# Nanobody mutations against tubulin-specific chaperone A

The target was tubulin-specific chaperone A from Saccharomycetales: MPPSTLEIKVNAIKRLTKERGIYAQEVKDQQAQVQALKDQDADVYEIKKQEEVLEEGQRMIPELEDKIATHRQALKEYLETYSGDEDVTEAKELVA

The starting nanobody, numbered sequentially along its chain, was: QVQLQESGGGTVQPGGSLKLSCSAAPEFDLRMFSMGWFRQAPGQEREFVAGILAVGGDTYYADSVKGRFTISRDNAMNAVYLQMNSVKAEDTAVYYCAARTLFKKEFVESEMLYWGQGTQVTVSS

All structures and changes in binding described here were computed, not measured.

## M32Q and L102R

This pair was predicted to impair binding severely, so the starting design remained the reference, the best design so far. Met32 in CDR1 and Leu102 in CDR3 had both packed against the target's Tyr23 and Met60. The mutant could not be placed reliably, perhaps because polar side chains suited that hydrophobic patch poorly.

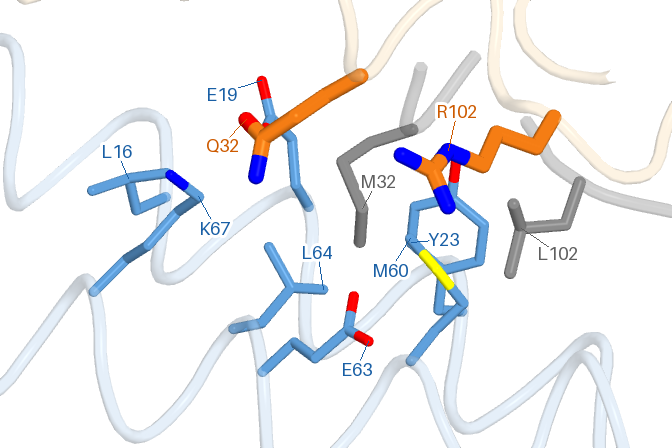
M32Q and L102R near target Tyr23 and Met60, with old side chains gray, new ones orange and target residues blue. In every panel, a dashed line is a polar contact in that particular model; the description keeps to bonds found in a majority of the models.

## K105Q

Predicted affinity was essentially unchanged, and the mutation was not kept. Lys105 in CDR3 had grazed the target's Gln50, and glutamine only brushed its Lys49, suggesting that the charge mattered little at this edge.

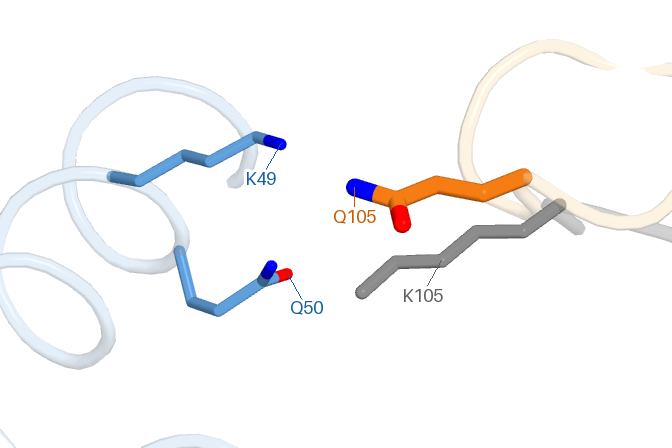
K105Q beside target Lys49 and Gln50.

## T101I

The modelled interaction was about as strong as before, and threonine stayed. Isoleucine at this CDR3 position lost the hydrogen bond to the target's Glu26, but kept the packing on Ile22 and Tyr23 and reached Glu19. The added nonpolar contact may have offset the lost bond.

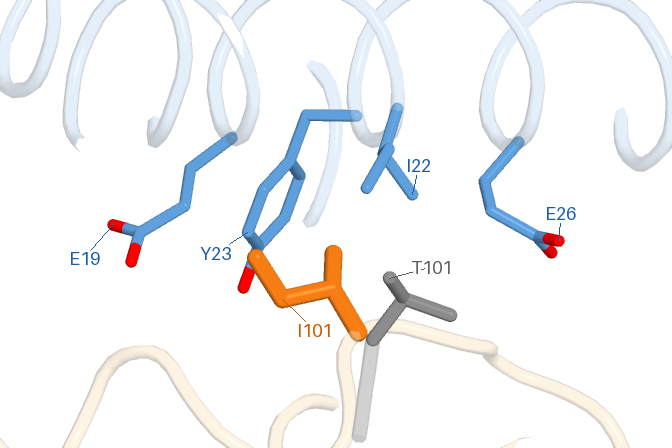
T101I with target Glu19, Ile22, Tyr23 and Glu26.

## F28Y and M32D

Predicted affinity was far lower with these CDR1 mutations. Phe28 had rested on the target's Arg15, and Met32 on Tyr23 and Met60. Placing a carboxylate on that hydrophobic patch was plausibly costly, but no dependable pose emerged and the two effects could not be separated.

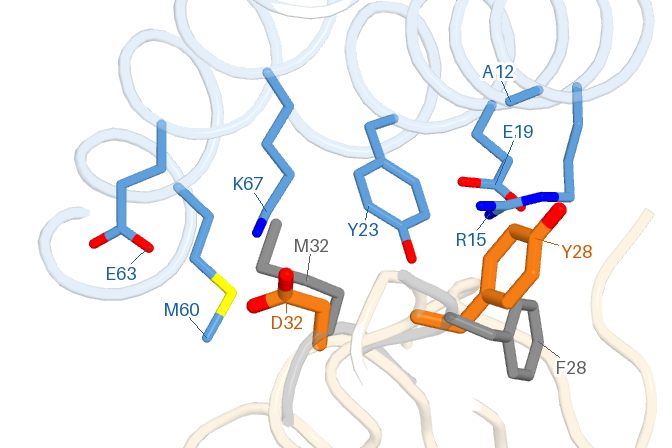
F28Y and M32D laid onto the reference pose, near target Arg15, Tyr23 and Met60.

## S34N

S34N was predicted to improve binding, and this mutant became the reference. Neither side chain at this CDR1 position held a steady target contact, so the effect was probably indirect. The binder's Gln3, Met32 and Val55 gained packing on the target's Arg15, Leu64 and Glu52, respectively, while contacts from Glu27 to Arg15, Phe33 to Glu19 and Val55 to Met60 were lost.

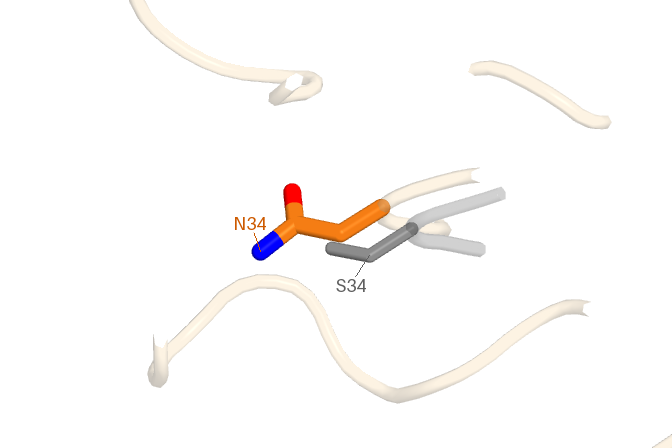
S34N, with no target residue close enough to draw.

## F28N and F103Y

The modelled interaction got much weaker. Phe28 had packed on the target's Arg15, while Phe103 in CDR3 had nestled among Tyr23, Glu26, Val27, Gln30, Val53 and Gly57. That site may have had no room for a hydroxyl, although the pose was uncertain and losing the Phe28 ring could also have contributed.

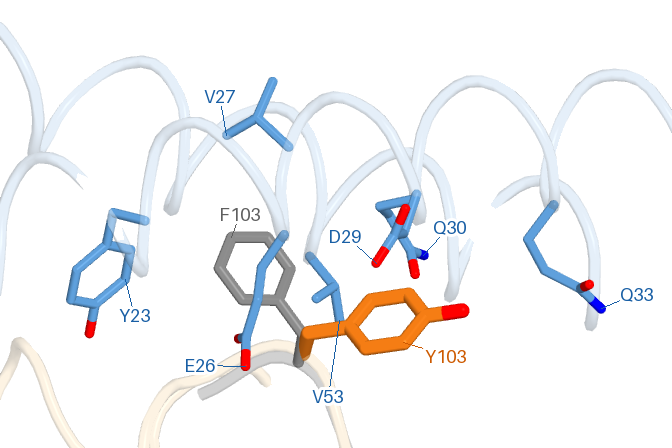
F103Y with target Tyr23, Glu26, Val27, Gln30 and Val53.

## M32V and L102M

Together these mutations were predicted to diminish binding. Val32 kept the backbone hydrogen bond to the target's Tyr23 and the contact with Met60, but no longer packed on Tyr23 or Leu64. Met102 retained leucine's contact with Tyr23 and added Glu56. The shorter reach of valine was one plausible cause.

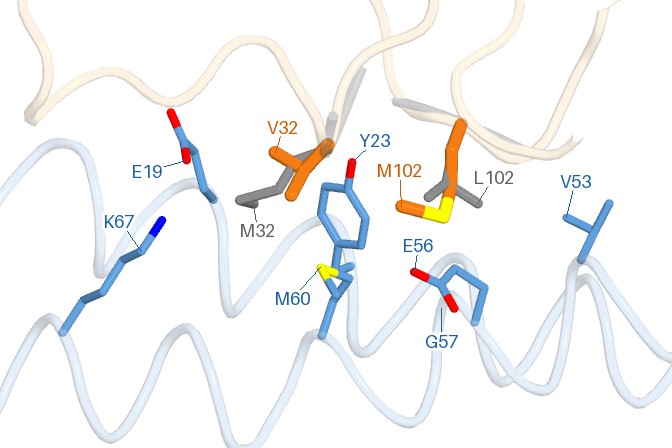
M32V and L102M near target Tyr23, Glu56 and Met60.

## T101L and F103H

Predicted affinity fell sharply, and the mutant had no well-defined binding mode. Leucine could not supply Thr101's hydrogen bond to the target's Glu26, and histidine offered a smaller, more polar ring than Phe103. Since T101I had been tolerated earlier, histidine was the likelier culprit, though it was not tested alone.

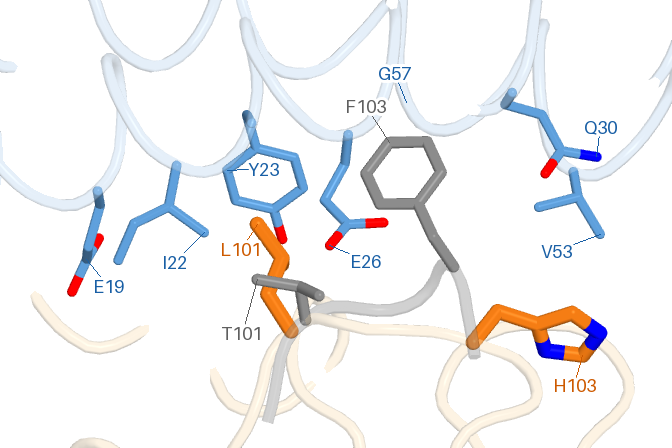
T101L and F103H among target Tyr23, Glu26, Gln30 and Val53.

## F28W and Y114A

A large loss of binding was predicted for this mutant. Tyr114 in CDR3 had packed on the target's Arg15 and Glu19 and hydrogen-bonded to the latter, whereas alanine made no lasting contact. Trp28 lay against Glu19 instead of Arg15. The binder's Glu27 gained a salt bridge to Arg15 and packing on Leu16, apparently too little to compensate.

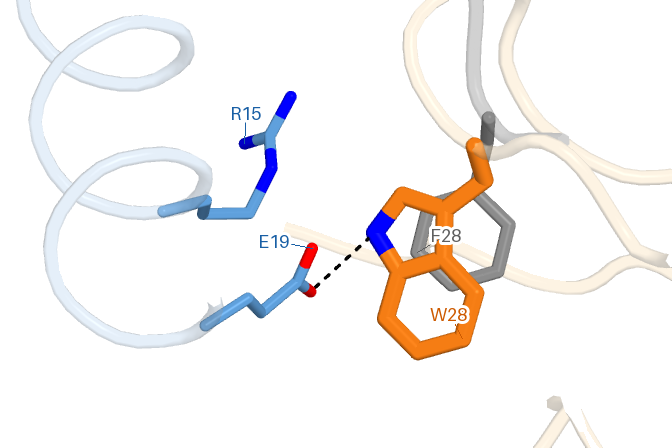
F28W with target Arg15 and Glu19.

## F33V and Y114N

These mutations made the modelled interaction far weaker and left its geometry unresolved. Phe33 in CDR1 had only skimmed the target's Glu19 and Tyr23. Asparagine probably could not reproduce Tyr114's reach to Arg15 and Glu19, although removing Phe33 might also have disturbed the loops.

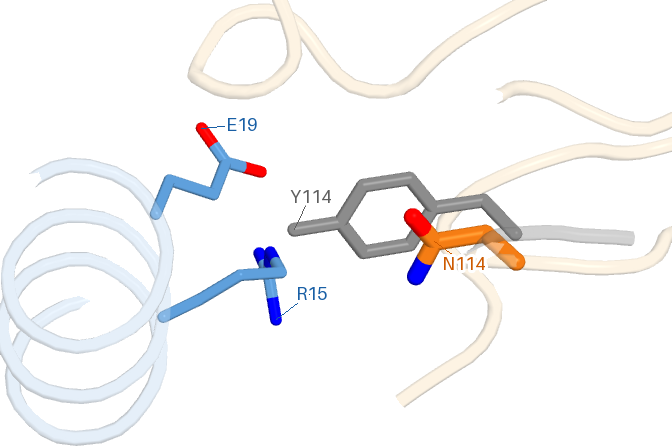
Y114N with target Arg15 and Glu19.

## M32R

On its own, M32R lowered predicted affinity. Arginine still touched the target's Met60, but lost the packing on Tyr23 and Leu64 and the backbone hydrogen bond to Tyr23. Length alone therefore seemed insufficient here, and methionine's nonpolar tip probably mattered too.

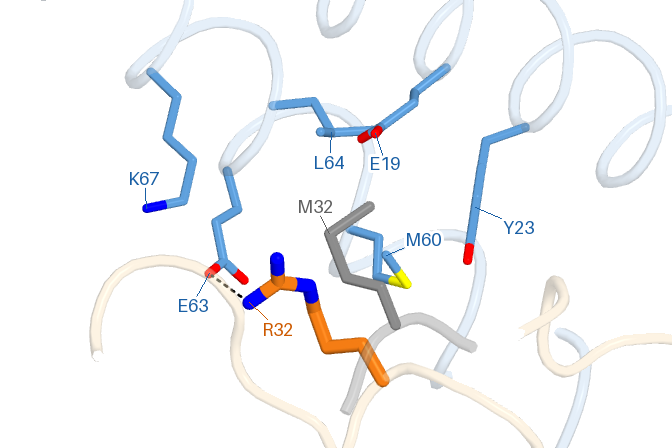
M32R near target Tyr23, Met60 and Leu64.

## L102T and L113I

This CDR3 pair was predicted to diminish binding greatly. Leu102 had covered the target's Tyr23, and Leu113 its Ile22. Both replacements branch closer to the backbone, and threonine is also smaller and more polar. Either could have spoiled the fit, but the pose was too uncertain to tell.

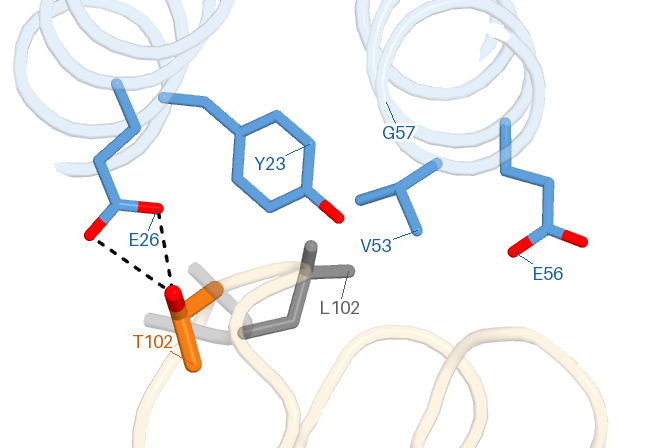
L102T near target Tyr23, Glu26 and Val53.

## E27K and F103R

Predicted affinity was much lower, and the nanobody adopted a different pose. Arg103 left the site that phenylalanine had filled and formed salt bridges with the target's Glu56 and Glu63, close to the like-charged Arg59. In CDR1, Glu27 had grazed the target's Arg15 and Lys67, while Lys27 merely brushed Gln33. The new ion pairs seemed a poor exchange for aromatic packing.

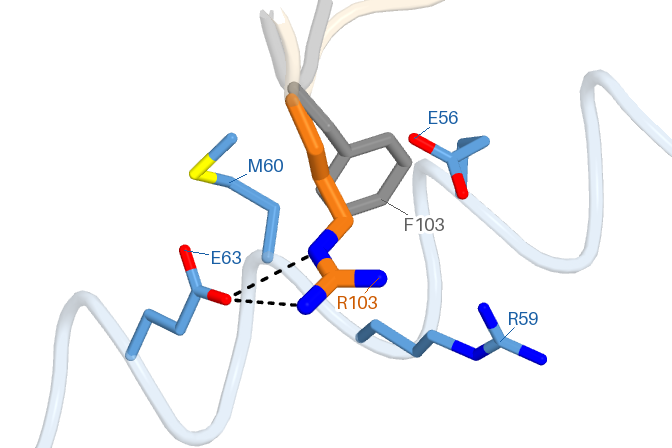
F103R with target Glu56, Arg59 and Glu63, the reference binder laid onto the new pose.

## K105Q and S110E

The modelled interaction got stronger, and both CDR3 mutations were carried forward. Gln105 lightly touched the target's Gln50 and Val53, where lysine had made no steady contact. Position 110 stayed off the target, and the binder's Phe103 lost its packing on Val53, so the contacts did not explain the gain. K105Q alone had been neutral, but that was before S34N, so S110E could not be given sole credit.

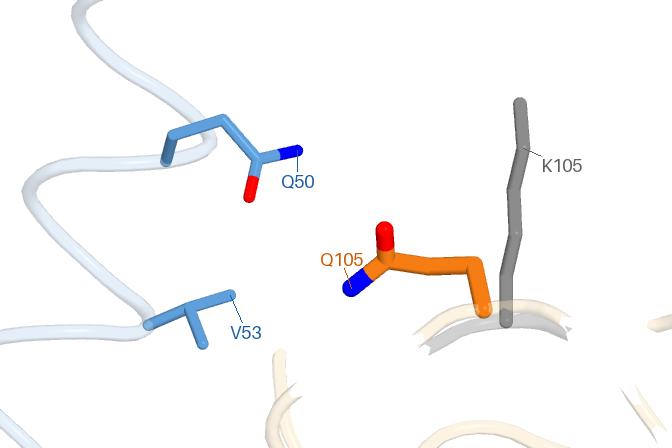
K105Q beside target Gln50 and Val53.

## D29Q and T101R

These mutations were predicted to impair binding heavily, and no trustworthy pose was found. Asp29 in CDR1 had formed a salt bridge with the target's Lys67, which neutral glutamine could not preserve. Arginine may also have been too bulky where Thr101 had fitted against Tyr23 and Glu26.

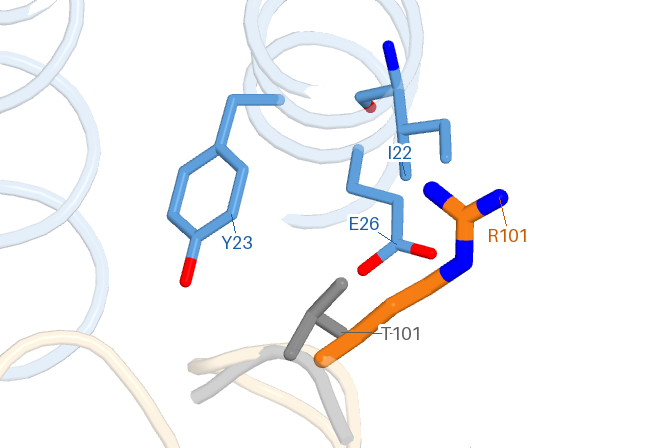
T101R laid onto the reference pose, with target Ile22, Tyr23 and Glu26.

## D29G and F103W

Here predicted affinity dropped steeply, with no settled placement on the target. Glycine removed the charge that had paired with the target's Lys67, and tryptophan may have overfilled the Phe103 site beside Val27 and Gly57. Neither effect was isolated.

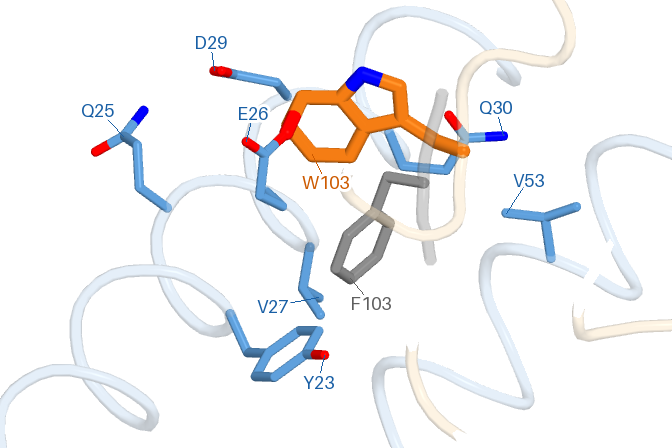
F103W with target Tyr23, Glu26, Val27, Gln30 and Val53.

## F28D and L113M

No clear change in binding was predicted, and the reference stood. Asp28 replaced ring packing on the target's Arg15 with a salt bridge, but sat near the like-charged Glu19. Met113 only skimmed Ile22, on which leucine had packed. The binder's Gln3 and Tyr114 also lost their packing on Arg15, while Gln1 gained a backbone hydrogen bond to it, so gains and losses may have cancelled.

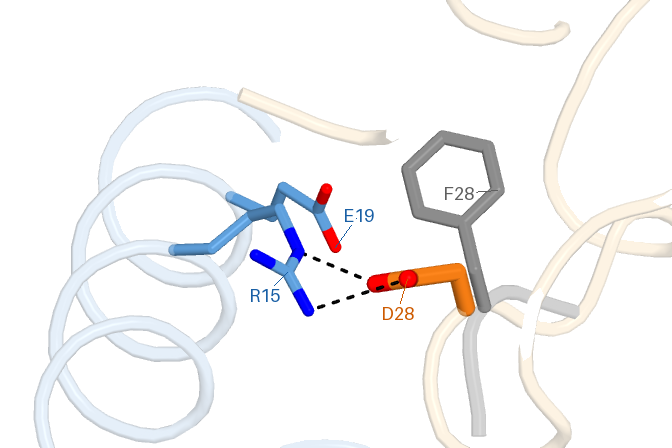
F28D, from the mutant with L113M, beside target Arg15 and Glu19.

## F28D and L113N

The modelled interaction stayed at roughly the same strength, and neither mutation was kept. Asp28 and the binder's Glu27 both formed salt bridges with the target's Arg15, as Gln3 and Tyr114 again lost their packing there. Asn113 gave up the contact with Ile22, which suggested that it was dispensable, at least alongside these ion pairs.

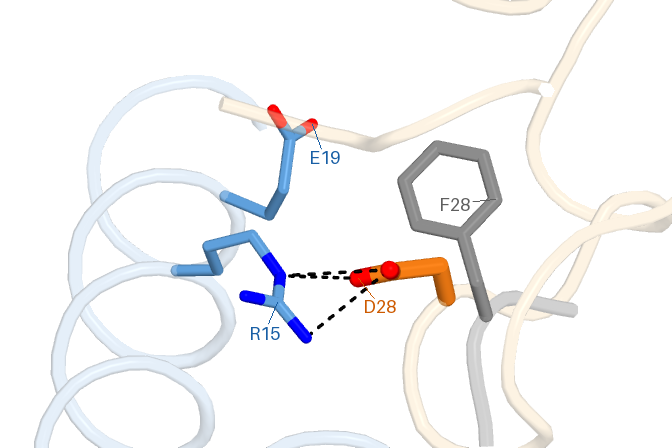
F28D, from the mutant with L113N, beside target Arg15 and Glu19.

## L30I and V108I

This pair was predicted to boost binding and was adopted. Neither position 30 in CDR1 nor position 108 in CDR3 held a steady target contact, before or after. The binder's Gln105 gained a hydrogen bond to the target's Gln50, possibly through a small adjustment of the loops.

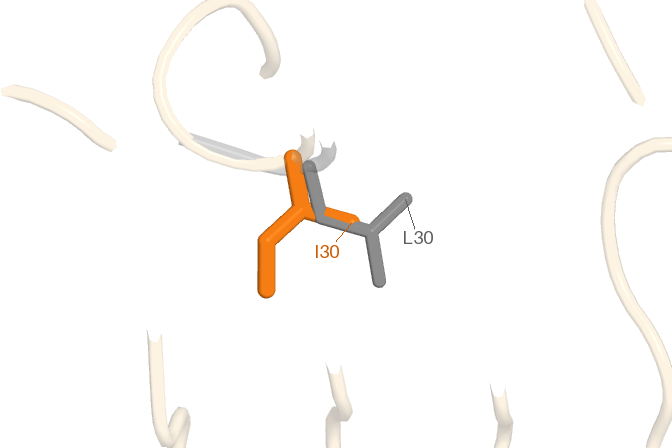
L30I, with no target residue close enough to draw.

## What the predictions favored

The best design carried L30I, S34N, K105Q, V108I and S110E. It had a confidently modelled interface and far higher predicted affinity than the starting nanobody.

Its sequence was: QVQLQESGGGTVQPGGSLKLSCSAAPEFDIRMFNMGWFRQAPGQEREFVAGILAVGGDTYYADSVKGRFTISRDNAMNAVYLQMNSVKAEDTAVYYCAARTLFKQEFIEEEMLYWGQGTQVTVSS

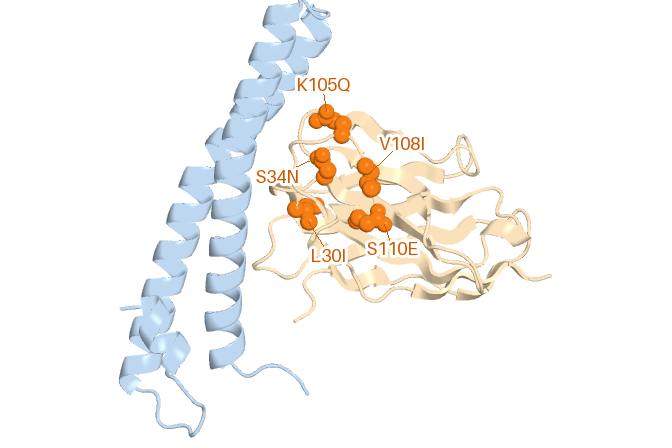
The final complex, with the target pale blue, the binder pale orange and the side chains that differ from the start as orange spheres.

The predictions favored nonpolar side chains at the center of this helical surface: the binder's Met32 across the target's Tyr23, Met60 and Leu64, Leu102 on Tyr23, and Phe103 beside Val27, Val53 and Gly57. Position 32 appeared to need both length and hydrophobicity. Every mutant that replaced Phe103 or Tyr114 had much lower predicted affinity, as did those replacing Asp29, though each carried a second mutation.

Around that center, the favored design paired complementary polar groups. The binder's Tyr114, Thr101 and Gln105 hydrogen-bonded to the target's Glu19, Glu26 and Gln50, while Asp29, Arg31 and Asp58 formed salt bridges with Lys67, Glu63 and Lys49, respectively. Position 101 tolerated isoleucine, and Asp28 was accepted alongside methionine or asparagine at 113.

The predictions argued against shortening Met32, putting charged or polar groups into the central patch, or giving up the rings of Phe103 and Tyr114. They favored preserving those residues and varying nearby loop positions with little or no direct target contact, where all the retained mutations lay.